The surface this antibody Fv covers on the Microbacterium tail assembly chaperone has two parts: a loop running into a helix that presents an arginine, and a helical stretch where hydrophobic side chains sit among polar and acidic ones.

Target: MIDIDAGIAKARARAEKRETVVQPVIFNDAQIGVKMTAMSDDDWRAYTLLHPPREAVRLDLNAATNLDSAVREYQGVVLVDGDESDDLLATNADGETVYRWPEVYDTLSRQDRENLAFALWMIHDSWYQEALKTAGKARTGSPQS

Starting design: VH: EVQLVQSGAEVKKPGASVKVSCKASGYTFTSYLIYWVRQAPGQGLEWIGEIFVDSGIKNFNEKFKSRATLTVDTSTSTAYLELSSLRSEDTAVYYCAREAQDIYWGQGTLVTVSS VL: DIQMTQSPSSLSASVGDRVTITCKASQNVNFMLAWFQQKPGKAPKGLIRSARFLQSGVPSRFSGSGSGTDFTLTISSLQPEDFATYYCQQLRSTPLTFGQGTKVEIK

Predicted starting complex, target first:
């Protein structure tokens, strides 16, 4: 009961949906939000290959990724504070645009860095968990696909 | 399908050692860690320790550190817990588990320590 | 060591009831929390990982929520096969401690 065309359409619709998280951290003695937006599945897979997991680090092993470096180098991070936001893009003395997220990350506590690692991993894992629940329901109902 | 199949029940005297095996199948054995838990009759679950199969790095609950040995044999996809200097309070069901995105458990091995 | 405290230690409920079990960590464990079901004489069975994600093959009536120190397992409509003891376990820091368990009895 496999419908290839319907299956491809569902997969493409999921790939267009980008989950977002706003993770609170302490920065400059104040609580601010760190907004991260999920990559596509293919981009995430490629990204994790650039960040091989650290030896004997439980979270890295479960995620198959060095989540410390993956968070630190993550693109498109936005700081949020109420109605204000900062995309962390600045212009240096040479007129070049620089992305300042790694500088902010390097000031954060170990606990905040771990919280960001969990948040990054969770936004890339959630679609699969929803898909497993949907597939379980399809198995208990009349098959259509 | 992930399966962890453990060795059979053991009866031991105080002071002896026991070695429980845990044979894994249905996944790449070296990619994940194995941890061990025990449950005394009518009691809750107590974590003993873990081994990262690929690196051989181990972590132990301090309570067991001096008496527990964790090993793996990658050629047979089998993990082992050895507990020495057994006491009657070590009577319990011993479980292995594979920690990954899903957590799977072996069926348990009853170890009875009595004089 | 991180202490895990479950509430209640036991409860009785009827088929169809909504059941809620809580688990409190003595320290922040982020999302590194799992829930297990154990029936008498059987090994524990994984239900929830990372505080909120169902393990493969677990019915959708089970759900988990929480982060940090306060976590909840919910059974939206209790079924006869849900009679069991439920445990939480933190997976952040060794030793990977368990809660004391919550026994769910069917009235």
């Amino acid at each position: 009961m496999i419908d290839i065309d319907a299956g491809i359409a569902k997969a493409r619709a999921r790939a267009e949906k980008r989950e977002t998280v706003v993770q609170p951290v302490i920065f400059n003695d104040a609580q601010i939000g760190v907004k991260m937006t999920a990559m596509s599945d293919d981009d995430w897979r490629a990204y994790t290959l650039l960040h091989p997991p650290r030896e004997a680090v439980r979270l890295d092993l479960n995620a198959a990724t060095n989540l410390d470096s993956a968070v630190r180098e993550y693109q498109g991070v936005v700081l949020v504070d109420g109605d204000e936001s900062d995309d962390l893009l600045a212009t240096n003395a040479d007129g070049e645009t620089v992305y300042r997220w790694p500088e902010v990350y390097d000031t954060l506590s170990r606990q905040d860095r771990e919280n960001l690692a969990f948040a990054l991993w969770m936004i890339h894992d959630s679609w699969y968990q929803e898909a497993l629940k949907t597939a379980g329901k399809a198995r208990t109902g009349s098959p259509q696909s | 399908e992930v399966q962890l199949v453990q060795s059979g029940a053991e009866v031991k005297k105080p002071g002896a050692s026991v070695k429980v095996s845990c044979k894994a199948s249905g996944y790449t054995f070296t990619s994940y860690l194995i941890y061990w838990v025990r449950q005394a009759p009518g009691q809750g679950l107590e974590w003993i320790g873990e081994i990262f199969v690929d690196s051989g790095i181990k972590n132990f609950n301090e309570k067991f550190k001096s008496r527990a040995t964790l090993t793996v044999d990658t050629s047979t996809s089998t993990a082992y817990l050895e507990l020495s200097s057994l006491r009657s309070e070590d009577t319990a069901v011993y479980y292995c588990a594979r920690e990954a995105q899903d957590i799977y458990w072996g069926q348990g091995t009853l170890v009875t320590v009595s004089s | 060591d991180i202490q895990m405290t479950q509430s209640p230690s036991s409860l009785s409920a009827s088929v169809g009831d909504r059941v809620t079990i809580t688990c409190k960590a003595s320290q922040n464990v982020n999302f590194m929390l799992a829930w297990f079901q154990q029936k008498p004489g059987k090994a524990p069975k994984g239900l929830i990982r990372s505080a909120r994600f169902l393990q493969s093959g677990v019915p959708s009536r089970f759900s988990g929520s929480g982060s940090g120190t306060d976590f909840t397992l919910t059974i939206s409509s209790l079924q006869p096969e849900d009679f069991a003891t439920y445990y939480c376990q933190q997976l952040r820091s060794t030793p990977l401690t368990f809660g004391q368990g919550t026994k769910v009895e069917i009235k």

All structures and binding effects here are computed, not measured. Numbering is sequential along each chain; binder residues carry VH or VL, and unprefixed residues are the target's. At the start, VH E50 and VH E99 form salt bridges with R58, CDR-H2 covers E55, A56 and L61, and VL lies along the helix bearing F118 and M122.

Logged VL F53M, R92K and L96E. Predicted affinity for the target: worsened. In the starting design, VL F53 rests on M122, S126 and Q129, VL R92 pairs with E114, and VL L96 lies against R58. The variant cannot be placed reliably, so lost hydrophobic packing is only a possible cause.

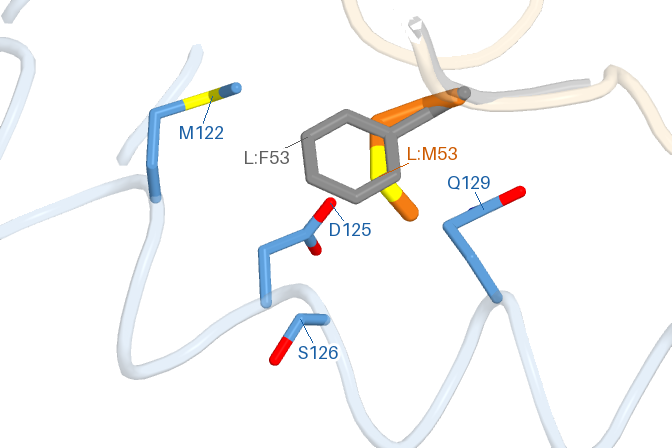
VL F53M overlaid on the earlier pose, old side chain gray and new orange, with target M122, D125, S126 and Q129 in blue. Throughout, dashed lines are the polar contacts of just the one model drawn; the text goes by what most predictions agree on, which may be fewer bonds.

What VH E50V and E99D with VL F31P do to predicted binding, relative to the current lead, is reduce it. No dependable pose emerges. Of the two acids holding R58, one is removed and the other shortened, while proline replaces the CDR-L1 ring on F118. Any of these could be costly.

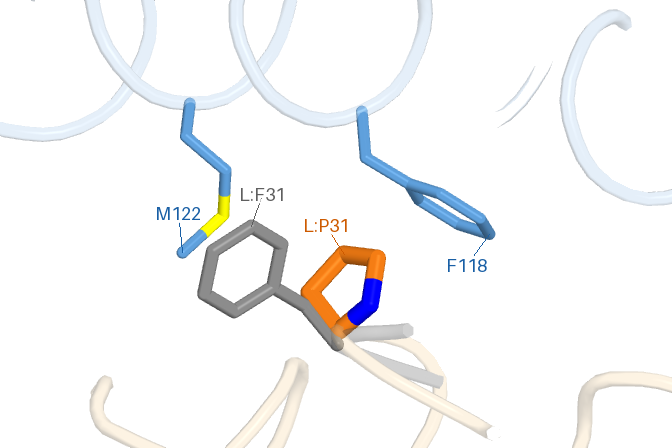
VL F31P overlaid on the earlier pose, beside F118 and M122.

The modelled interaction made by the VL F31Y, R49T and L96I variant roughly keeps the strength of the current lead. Tyrosine preserves the packing on F118, threonine gives up a framework salt bridge to D125, and isoleucine only grazes R58. That bridge looks dispensable in this combination, but none of the edits is kept.

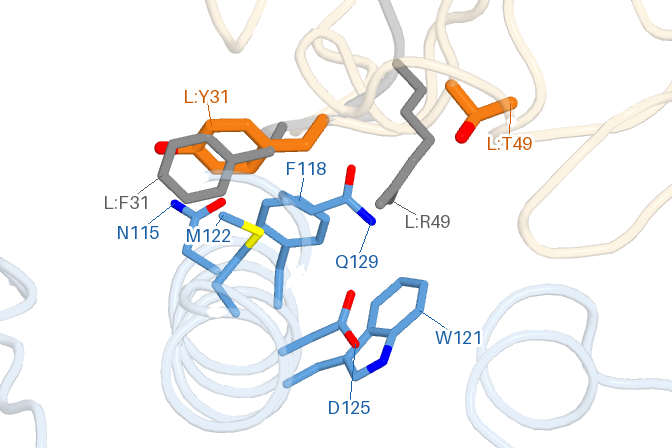
VL F31Y and R49T with N115, F118, W121, M122, D125 and Q129.

Probably, VL L54I and L96Y leave the Fv binding less tightly than the current lead, going by the prediction. The original leucines touch K133 and R58, respectively. A bulky tyrosine might crowd the arginine, though the new geometry is too uncertain to tell.

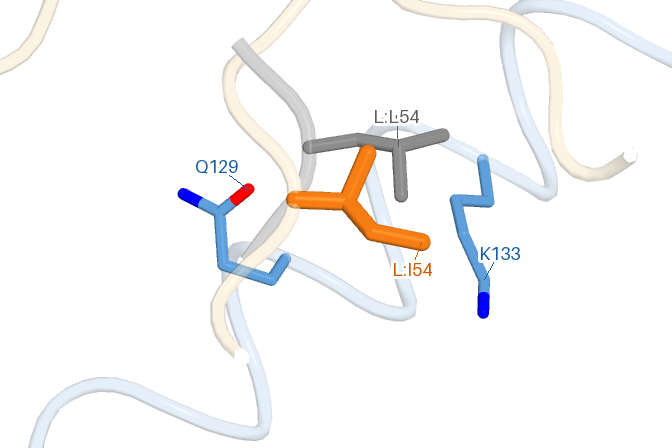
VL L54I overlaid on the earlier pose, near Q129 and K133.

Seemingly, the computed affinity of the VH A100H and Q101Y variant is lower than the current lead's. Both CDR-H3 residues originally brush N62, and VH Q101 also just reaches W121 and D125. Two rings may be too much for this space, but there is no trustworthy pose to confirm it.

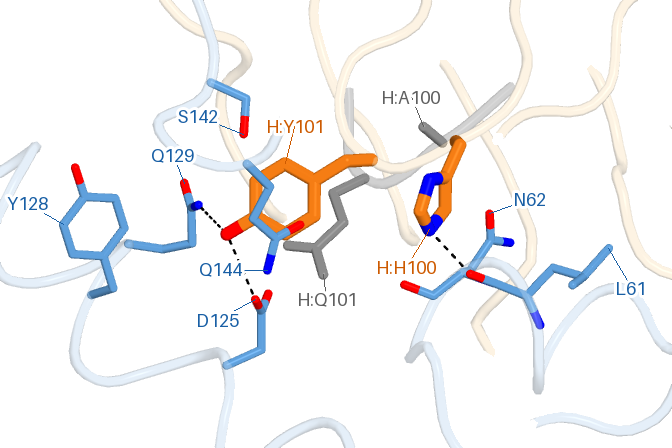
VH A100H and Q101Y with target residues including L61, N62, D125 and Y128.

Logged VH I57Y and E99Q with VL N30M. Predicted affinity: worsened. In the current lead, VH I57 covers E55 and A56, and VL N30 hydrogen-bonds to N115. Glutamine removes the charge that VH E99 offers R58, a plausible cost, although the edits are not separated and the variant's contacts are unresolved.

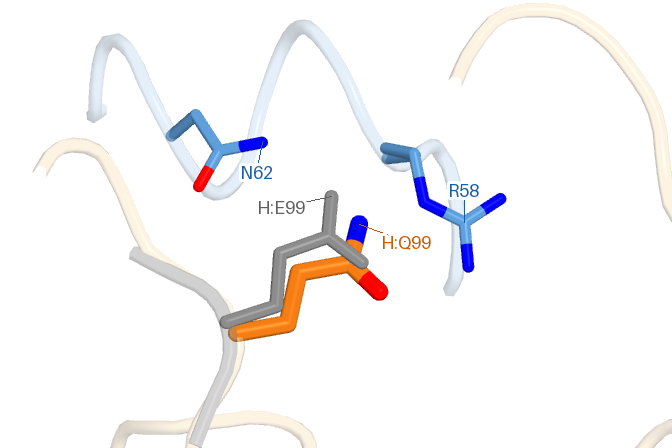
VH E99Q overlaid on the earlier pose, beside R58 and N62.

What VH F52Y with VL M32Q and R92Y does to predicted binding is essentially nothing. VH Y52 sits on A56 and L61 as phenylalanine does. VL Q32 loses methionine's packing on R58 and L59, retaining only a faint touch on R58, and VL Y92 trades the E114 salt bridge for a hydrogen bond. Gains and losses may cancel; the starting design remains the current lead.

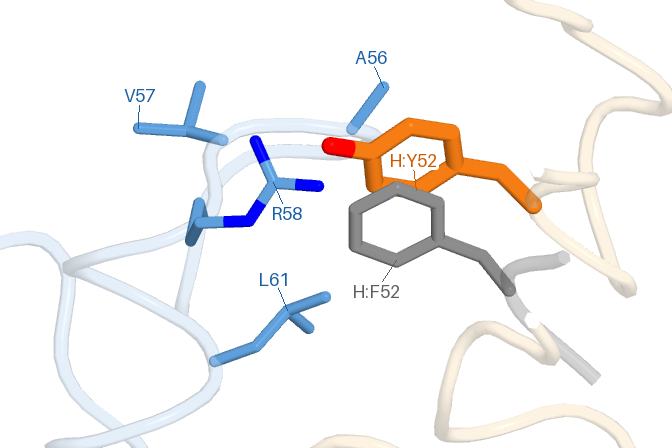
VH F52Y with A56, V57, R58 and L61.

The modelled interaction made by the VH F52Y and A100G variant gains strength over the current lead. Tyrosine again covers A56 and L61, while glycine lightly touches L61 as well as N62. Elsewhere, the VL L54 backbone picks up a hydrogen bond to Q129. Glycine may let CDR-H3 settle closer, though neither edit is tested alone. Both carry forward.

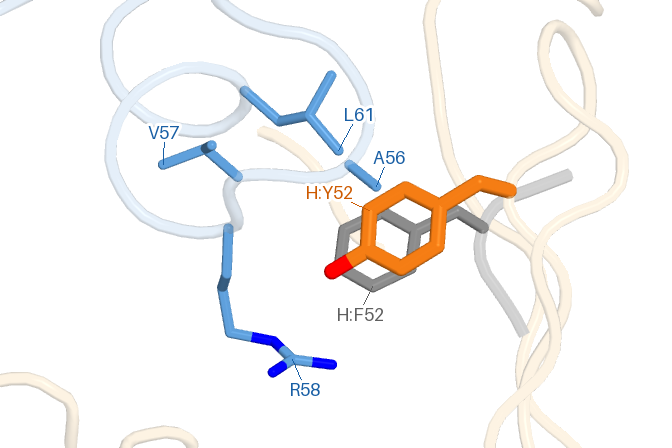
VH F52Y in CDR-H2, beside A56, V57, R58 and L61.

Probably, VL F31T and T94E leave the Fv binding far less tightly in the model. In the current lead, VL F31 spans F118 and M122, and VL T94 skims R58. The variant has no reliable placement, but threonine seems too small to cover that hydrophobic patch, and another acid near R58 does not rescue the design.

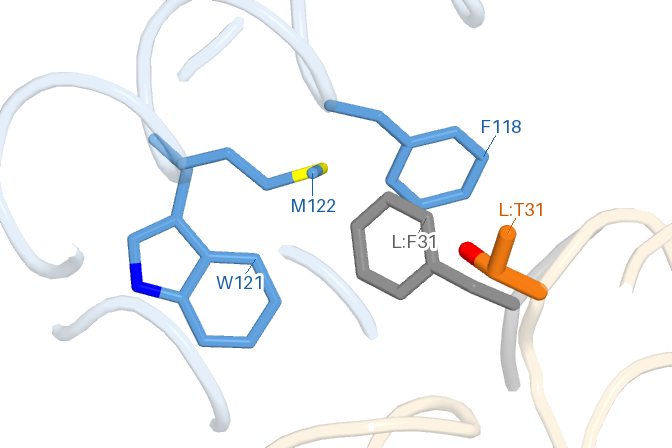
VL F31T overlaid on the earlier pose, with F118, W121 and M122.

Seemingly, the predicted affinity of the VH E50Q and VL F53S variant is far lower than the current lead's. The edits neutralize a partner of R58 and remove the ring lying across M122, D125 and Q129. Both parts of the interface may suffer, although the resulting pose is uncertain.

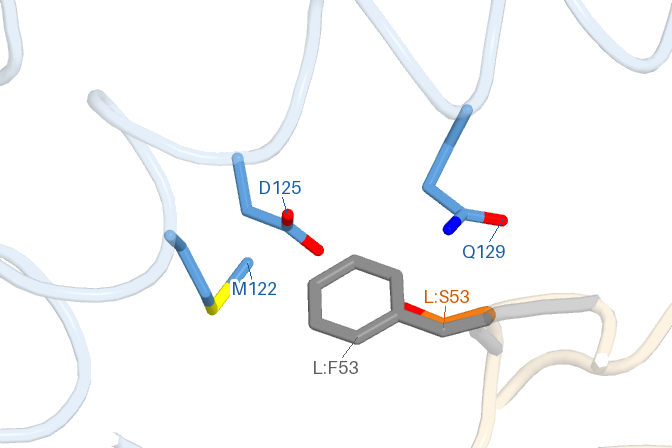
VL F53S overlaid on the earlier pose, with M122, D125 and Q129.

Logged VH Y52V and VL L54F. Predicted affinity: sharply worsened, with no credible pose. Valine probably cannot cover A56 and L61 as a ring does. VL L54 bonds to Q129 through its backbone, which phenylalanine could also do unless its bulk shifts the loop.

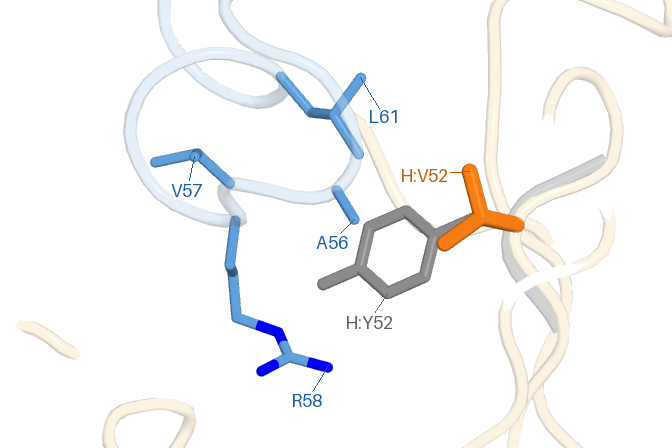
VH Y52V overlaid on the earlier pose, with A56, V57, R58 and L61.

What VH L33F with VL L91N and R92S does to computed binding, relative to the current lead, is reduce it. Two marginal contacts grow: VH F33 settles on A56 and L61, and VL N91 meets R58 with packing and a backbone hydrogen bond. However, VL S92 loses the E114 bridge, VH E99 loses its hydrogen bond to N62, and VL N30 and VL M32 leave F118. These losses apparently outweigh the added packing.

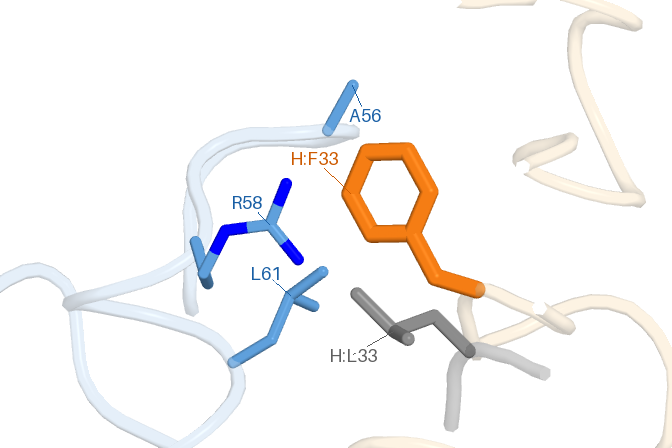
VH L33F with A56, R58 and L61.

The modelled interaction made by the variant with VH Y32V and S55A plus VL R92Y gains strength over the current lead. VH V32 just reaches L61, where tyrosine has no stable contact, and VH A55 extends serine's contact with E55 to A56. In CDR-L3, VL Y92 replaces the E114 salt bridge with a hydrogen bond and packing, and removes a positive charge near R110. Relieving that repulsion while holding E114 may help, though the same edit appears in an earlier neutral design. All three carry forward.

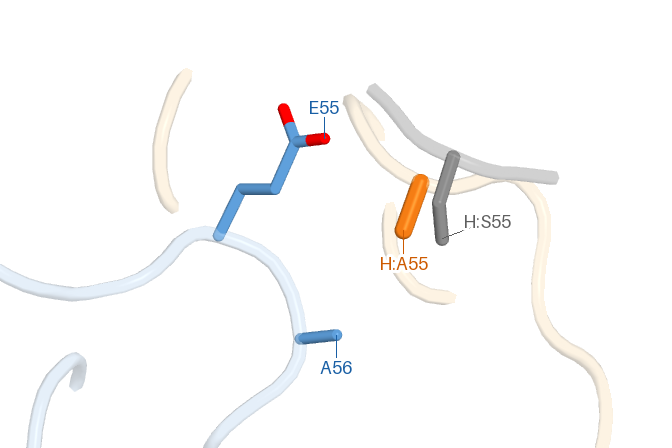
VH S55A with E55 and A56, the earlier binder overlaid on the new pose.

Probably, VH D54S and K58T leave the Fv binding more tightly than the current lead, as computed. Serine keeps aspartate's contact with E55 without placing acid against acid. VH position 58 has no lasting target contact before or after, so charge relief is the likelier, though unisolated, explanation. Meanwhile VL Y92 gains packing on F118 and VL F53 loses it on W121. Both edits are kept.

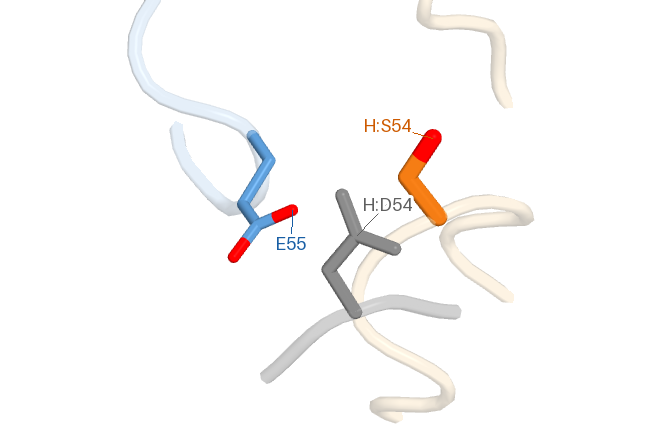
VH D54S beside E55.

The best design combines VH Y32V, F52Y, D54S, S55A, K58T and A100G with VL R92Y. Its interface is confidently modelled, and it is predicted to bind far better than the start.

Final design: VH: EVQLVQSGAEVKKPGASVKVSCKASGYTFTSVLIYWVRQAPGQGLEWIGEIYVSAGITNFNEKFKSRATLTVDTSTSTAYLELSSLRSEDTAVYYCAREGQDIYWGQGTLVTVSS VL: DIQMTQSPSSLSASVGDRVTITCKASQNVNFMLAWFQQKPGKAPKGLIRSARFLQSGVPSRFSGSGSGTDFTLTISSLQPEDFATYYCQQLYSTPLTFGQGTKVEIK

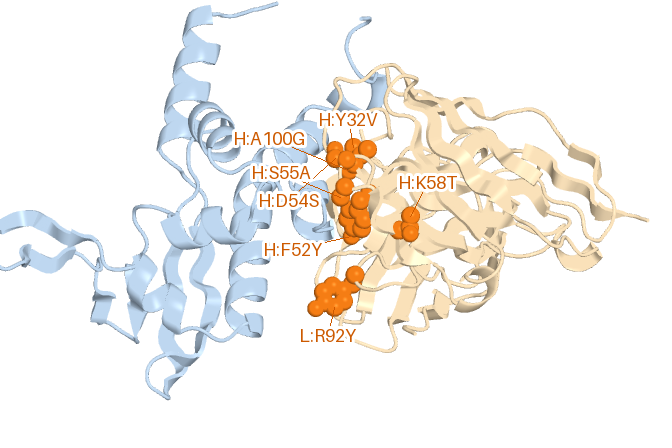
The whole final complex, target pale blue and binder pale orange, with side chains that differ from the start as orange spheres.

Against this target, the predictions favor glutamates at VH 50 and 99 to hold R58, with VL M32 and VL L96 packed against it. They favor aromatic rings at VH 52 over A56, V57 and L61, at VL 31 over F118 and M122, and at VL 53 over M122, D125 and Q129. Small neutral residues suit VH 54 and 55 beside E55, glycine at VH 100 makes a backbone hydrogen bond with N62, and tyrosine at VL 92 engages E114 and F118. Because every edit comes in company, the cautions are inferences: avoid weakening the acids around R58, replacing those rings with smaller side chains, adding bulk at VH 100 and 101, or placing like charges beside E55 and R110.